The target is a transcriptional regulator from Candidatus Cloacimonadota.

Target sequence: MPRIWRKRQERYRLEGQRCKSCGKPIFPKRLVCPYCGGRELEDELMPDTGKIITYTTVYVGPKFMLLETPYIIAVVELENGVRITTQLVDVAPEEVAIGKKVNIVFRKLQEEGKTGVIAYGYKAQLV

Starting nanobody, numbered sequentially along the chain: EVQLVESGGGLVQAGGSLRLSCAASGSIIIFAEIGWYRQAPGKQRVVVASIILADFIYYSNSVKGRFTISRDNAKNTVYLQMNSLKPEDTAVYYCWLDFLNILQYWGQGTQVTVSS

This is the structural model for those sequences.
Amino acid sequence: MPRIWRKRQERYRLEGQRCKSCGKPIFPKRLVCPYCGGRELEDELMPDTGKIITYTTVYVGPKFMLLETPYIIAVVELENGVRITTQLVDVAPEEVAIGKKVNIVFRKLQEEGKTGVIAYGYKAQLV
Amino acid sequence: EVQLVESGGGLVQAGGSLRLSCAASGSIIIFAEIGWYRQAPGKQRVVVASIILADFIYYSNSVKGRFTISRDNAKNTVYLQMNSLKPEDTAVYYCWLDFLNILQYWGQGTQVTVSS
């Protein structure tokens, strides 16, 4: 699988929103605020750095996700307090710990189910 | 493919209790954000409670102290224990799961009606 430098640079943005009614940041983008039901949402770019607040190693994953095991899933708290669950990549297991700083990166993902559609998503790597 | 099947809804008097269940196919409940949204008549669907991994739990302010989310990993099931129910809690409750911001699944919903 070739390294896709142009896609990393062109598409690396955490595009989210802020609810004008309750003020909470929202990621990913939605039609309505999940917290208060407000519909007035402003575009807001999320921070792309944060810290690991918990993690686990997956040795046997779901069959419909063709991720190479073992892989590490973490909850990352971004600098604005938004929490996301994502895979940690490009990391040796002994380097992972709660509180470590990460930045968010964009990666091509495997096929989604039987449709064969290539999915794209965000992952995290240690800073 | 993931399927979410809710159960436990119904009609209950104010002050009563219900327990909702959401059974998920597959073994991804541990690695996903899973929880409950509700949609009251004429309102938008909003989050009630969610759980990520072992111990990261969210409750909306309107249910905090009255509702408890929990999970049974052996049964791949998430529960919402709803105590001290109020007429304002009347809604269709949806189980919801998000895996790695890649895959998002919704149940068909279960009606909860709280009479005064």

All structures and binding outcomes here are computer predictions, not measurements.

## Candidate 1

With I52F in CDR2 and I102T, L103F and Y105F in CDR3, predicted engagement of the target wanes. In the starting design, Ile52 rests on target Val75, Ile102 on Leu109, and Leu103 on Phe64 and Met65, while Tyr105 has no steady partner. The variant has no reliable pose, so the cause cannot be traced. The starting sequence remains the working design.

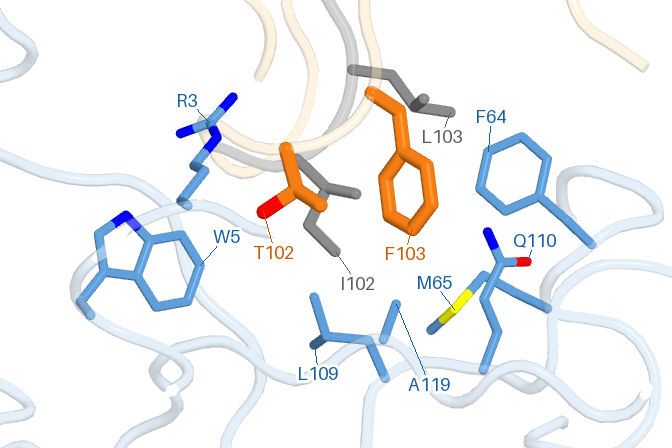
L103F and I102T near target Phe64, Met65 and Leu109, with old side chains gray, new ones orange and target residues blue. In every panel, a dashed line is a polar contact in that particular model; the text follows the consensus of the predictions, so the two can differ.

## Candidate 2

Think of I102V with L103V as neutral for predicted binding. The shorter Val102 only grazes target Leu109, and Val103 keeps Phe64 but loses Met65. Binder Phe99 picks up Phe64, which may compensate. Neither mutation is kept.

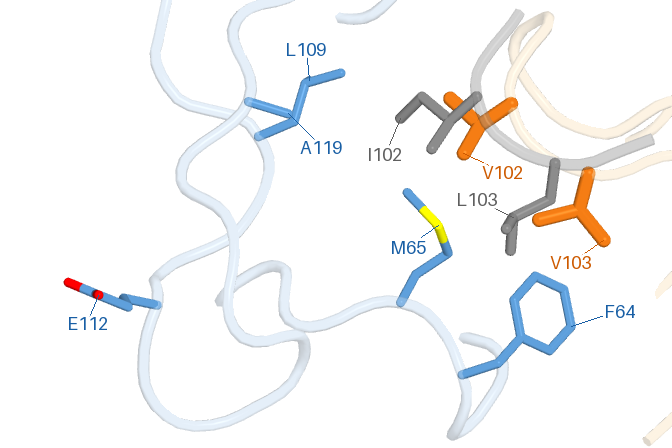
I102V and L103V beside target Phe64, Met65 and Leu109.

## Candidate 3

F31L in CDR1 and D98L in CDR3 together leave modelled affinity about the same. Leu31 keeps the phenylalanine's contacts with target Val58 and Ile73 and adds Pro62. Leu98 reaches target Pro28, where aspartate had no steady partner. Binder Leu100 and Ile102 lose contacts, perhaps cancelling these gains, and the pair is set aside.

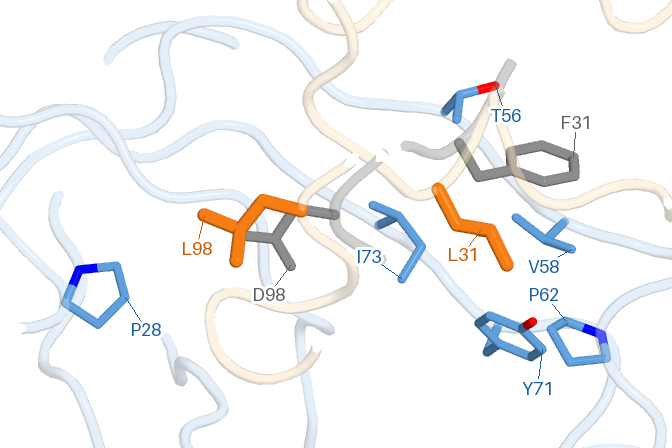
F31L and D98L with target Pro28, Val58, Pro62 and Ile73.

## Candidate 4

The predicted effect of F31L with I57T in CDR2 is positive. Leu31 trades target Ile73 for Pro62 while holding Val58, and position 57 has no steady contact before or after. Binder Leu53 gains target Ala74 and Phe99 gains Phe64, although Asn101 loses its hydrogen bond to the Thr85 backbone. Since F31L brought no gain alongside D98L, it cannot take sole credit. Both mutations enter the working design.

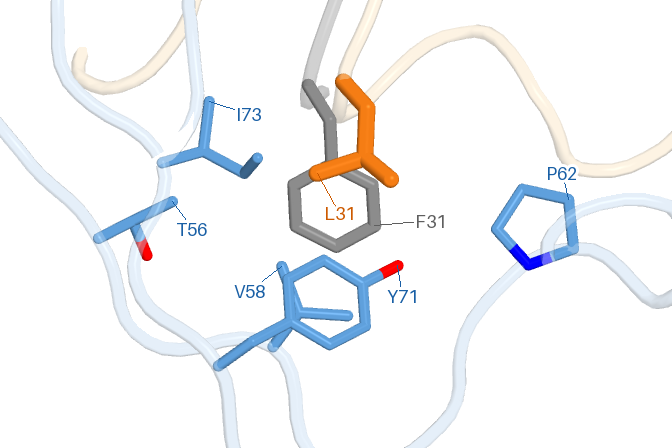
F31L beside target Val58, Pro62 and Ile73.

## Candidate 5

Carrying L53N in CDR2 and L100A in CDR3, the binder is severely impaired in predicted binding, and no dependable pose emerges. Leu53 had covered target Thr54, Tyr55, Ile73, Ala74 and Val75, and Leu100 had rested on Thr85. A polar amide and a lone methyl group probably cannot replace that hydrophobic cover. Both leucines stay.

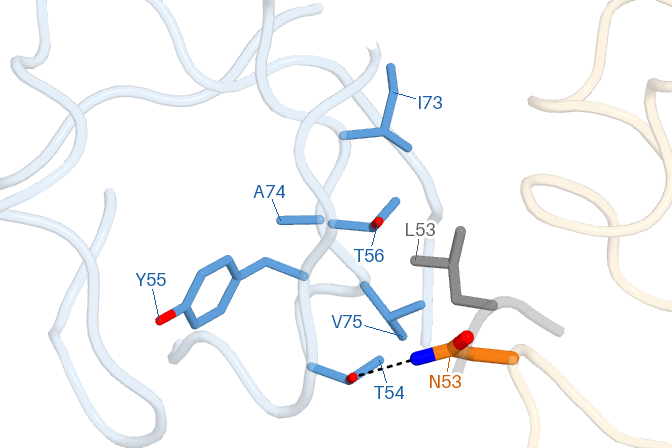
L53N against target Thr54, Tyr55, Ile73, Ala74 and Val75.

## Candidate 6

With F99Y and L100M in CDR3, computed engagement persists essentially unchanged. Tyr99 meets target Pro62, Phe64 and Met65 just as phenylalanine did, and Met100 shifts from Thr85 to Ile73 and Thr86. Similar chemistry seems to serve equally well here, and the working design stands.

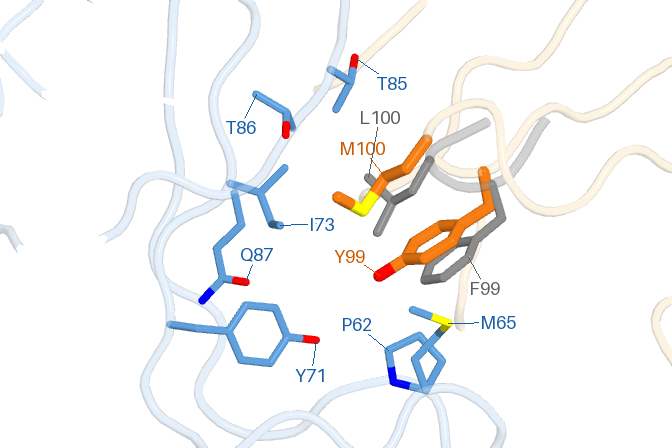
F99Y and L100M among target Pro62, Met65, Ile73, Thr85 and Thr86.

## Candidate 7

Think of F56W in CDR2 with L100F as an even trade in predicted binding. Trp56 keeps target Ile53 and Arg83. Phe100 adds Met65 and Ile73 to Thr85, while neighboring binder Phe99 loses Pro62. Larger rings appear to fit without net benefit, so neither is adopted.

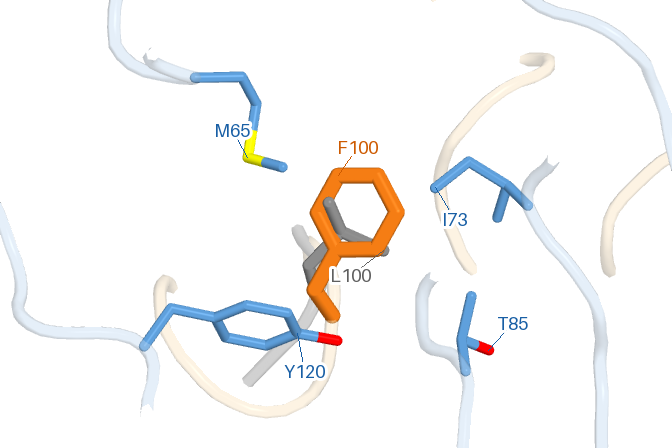
L100F with target Met65, Ile73 and Thr85.

## Candidate 8

I28F and L31I in CDR1, combined with L53G and L100A, sharply reduce predicted affinity. Ile28 had no steady partner, and Leu31 lay on target Val58 and Pro62. The variant cannot be placed with confidence. As in candidate 5, binder Leu53 and Leu100 disappear together, suggesting that at least one is essential. All four mutations are dropped.

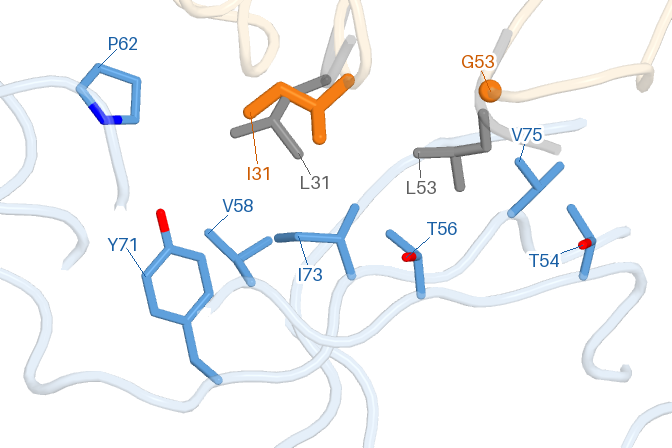
L31I and L53G, laid onto the earlier design's pose, near target Thr54, Val58, Pro62, Ile73 and Val75.

## Candidate 9

The modelled effect of A54G in CDR2 with Q104E in CDR3 is favorable. Neither original residue had a steady contact. Glu104 now forms a salt bridge with target Arg30, a plausible source of the gain. Gly54 just brushes target Thr54 and may also help the loop settle, since binder Leu53 exchanges Ala74 for Thr56. Both are carried forward.

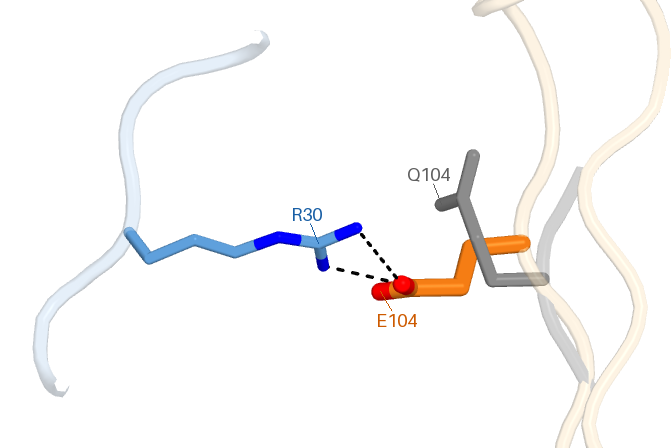
Q104E beside target Arg30.

## Candidate 10

Carrying D98L and N101T in CDR3, the binder improves on the working design in predicted binding. Asn101 only skimmed target Phe27, Ile84 and Thr85, whereas Thr101 sits against Ile84, a partner suited to its methyl group. Leu98 removes a charge and lightly meets target Pro28. A less polar loop may fit this surface better, even though binder Leu100 loses Ile73 and Thr85. Both mutations are kept.

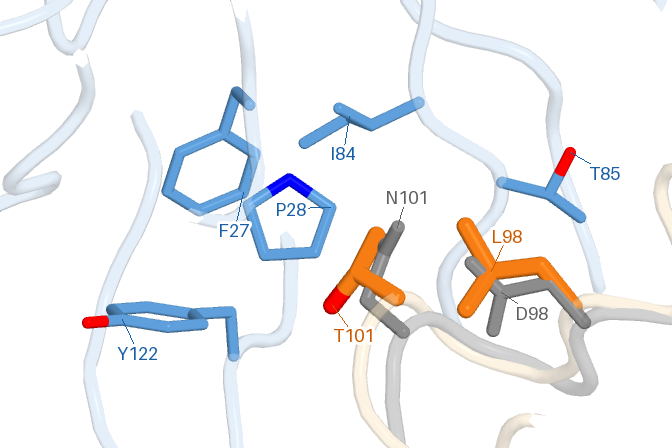
N101T and D98L near target Phe27, Pro28, Ile84 and Thr85.

## Candidate 11

With F56K and I102F, predicted engagement falls steeply. Lys56 gives up the ring's contacts with target Ile53 and Thr54, while Phe102 keeps Leu109 and adds Gly121. The pose shifts, and framework residues Tyr37 and Gln44 come off target Pro34 and Val32. Binder Glu33 gains a salt bridge to Arg30, apparently too little to compensate. The pair is discarded.

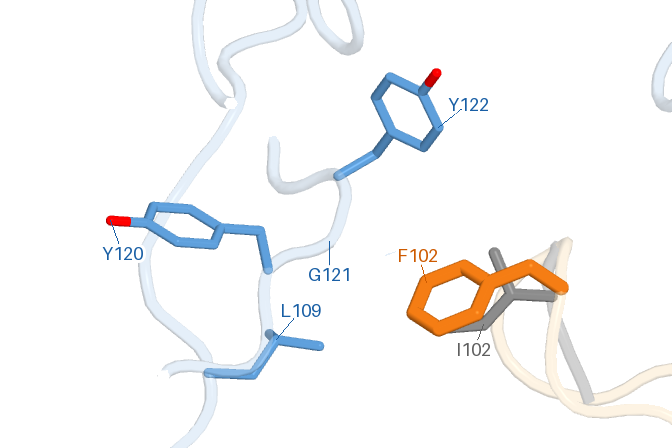
I102F with target Leu109, Tyr120, Gly121 and Tyr122.

## Candidate 12

Think of the reversions G54A and T101N as a major downgrade to predicted binding. Asn101 holds target Ile84 and hydrogen-bonds to the Thr85 backbone. Ala54 loses its slight touch on target Thr54, while binder Leu53 loses Thr56 and Phe56 trades Thr54 for Arg83. Poorer seating of CDR2 may contribute, but the contacts hardly explain so large a drop. Gly54 and Thr101 stay.

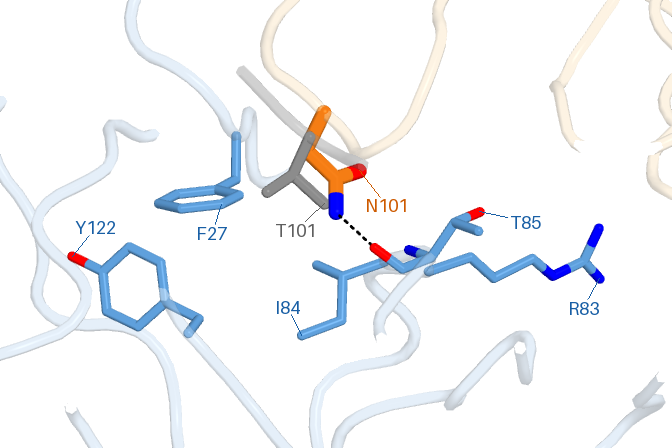
T101N near target Phe27, Ile84 and Thr85.

## Candidate 13

Y58N in CDR2 and T101M together reduce computed affinity. Met101 keeps target Ile84 and adds Phe27, but Asn58 loses the tyrosine's contact with target Tyr35. That missing aromatic pairing is the likelier cause, though it is not isolated. Neither mutation is retained.

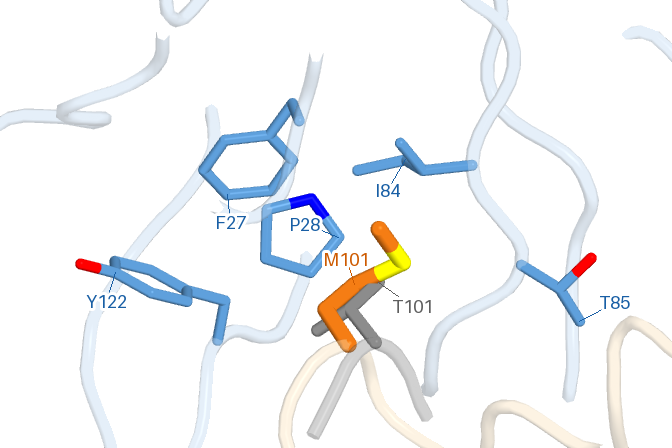
T101M beside target Phe27 and Ile84.

## Candidate 14

The predicted effect of L31V with F56K is negative. Val31 preserves the leucine's contacts with target Val58 and Ile73, while Lys56 holds Ile53 but loses Thr54. Both candidates containing Lys56 fare worse, which suggests a preference for a ring there, although each carries another mutation. The working design is unchanged.

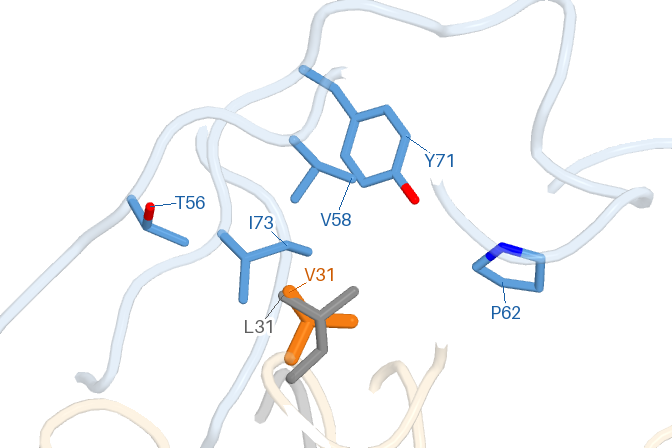
L31V with target Val58 and Ile73.

## Candidate 15

Carrying L31T and I34V in CDR1 and I102K and L103Y in CDR3, the binder gains in predicted binding. Thr31 keeps target Ile73 but releases Val58, and position 34 still has no steady contact. Lys102 lies on Leu109 as isoleucine did, presumably through its aliphatic stem. Tyr103 retains Phe64, adds Leu109 and hydrogen-bonds to Gln110, making it a plausible contributor. All four join the working design.

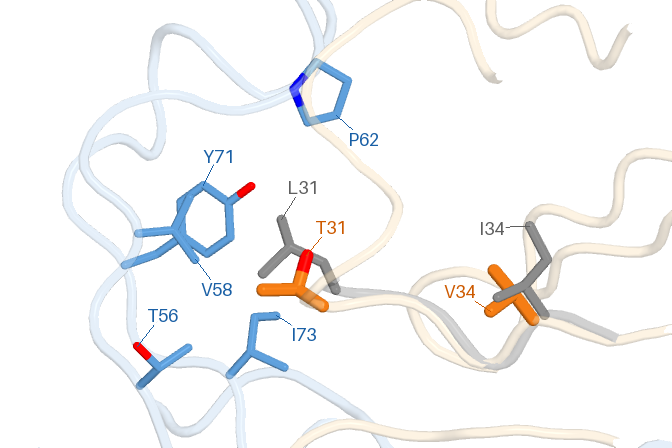
L31T and I34V, with target Val58, Pro62 and Ile73 drawn.

## Candidate 16

With A32S in CDR1 and K102I, modelled engagement holds about steady. Position 32 has no steady partner either way, and Ile102 meets target Leu109 as lysine did. Binder Tyr103 loses its bond to Gln110, so neither that bond nor the lysine's charge seems decisive. The mutations are not adopted.

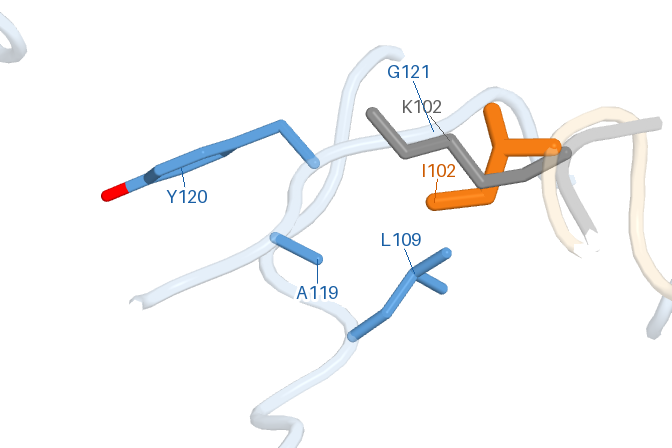
K102I beside target Leu109 and Tyr120.

## Candidate 17

Think of E33K in CDR1, with G54I, L100M and T101S, as a large downgrade to predicted binding. Glu33 lay against target Thr85 and hydrogen-bonded to its backbone. Lys33 only grazes Thr85 and Arg83, whose like charge may repel it. Ile54 finds no steady partner, and adjacent binder Leu53 loses Tyr55 and Thr56, echoing the earlier loss of Gly54. Met100 swaps target Thr86 for Ile73, and Ser101 trades Phe27 and Ile84 for hydrogen bonds to the Thr85 backbone. Blame cannot be assigned among the four, and none is kept.

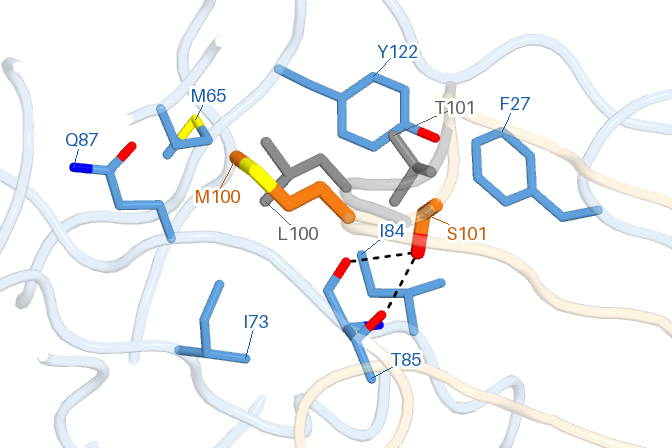
L100M and T101S among target Phe27, Met65, Ile73, Ile84, Thr85 and Gln87.

## What the predictions favor

The best design is candidate 15, which has a confidently modelled interface and far better predicted binding than the start. It carries F31T, I34V, A54G, I57T, D98L, N101T, I102K, L103Y and Q104E.

Final sequence: EVQLVESGGGLVQAGGSLRLSCAASGSIIITAEVGWYRQAPGKQRVVVASIILGDFTYYSNSVKGRFTISRDNAKNTVYLQMNSLKPEDTAVYYCWLLFLTKYEYWGQGTQVTVSS

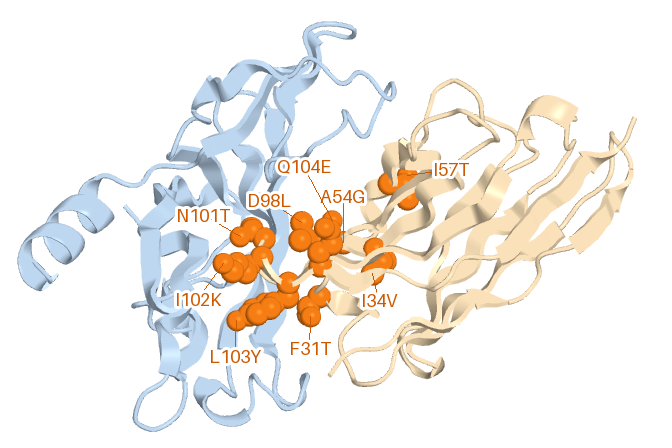
The final complex, with the target pale blue, the binder pale orange and side chains that differ from the start as orange spheres.

The predictions favor a largely hydrophobic interface with a few polar anchors. In CDR2, they support Leu53 across target Thr54 to Thr56 and Ile73, glycine beside it at 54, a ring at 56 on target Ile53, and Tyr58 on target Tyr35. In CDR1, position 31 tolerates several side chains near target Ile73, and Glu33 bonds to the Thr85 backbone.

In CDR3, they favor Leu98 on target Pro28, an aromatic at 99 against Pro62, Phe64 and Met65, a sizeable hydrophobe at 100, and Thr101 on Phe27 and Ile84. Isoleucine or lysine at 102 covers target Leu109, Tyr103 spans Phe64 and Leu109, and Glu104 pairs with Arg30. Framework residues Tyr37, Gln44, Val46 and Val47 hold the target loop from Val32 to Gly37, though none was varied.

The predictions argue against stripping both Leu53 and Leu100, replacing Gly54 or the rings at 56 and 58, reversing the charge at 33, or counting on a hydrogen bond from position 101 to improve binding. Each caution rests on combined mutations, so the individual effects remain inferences.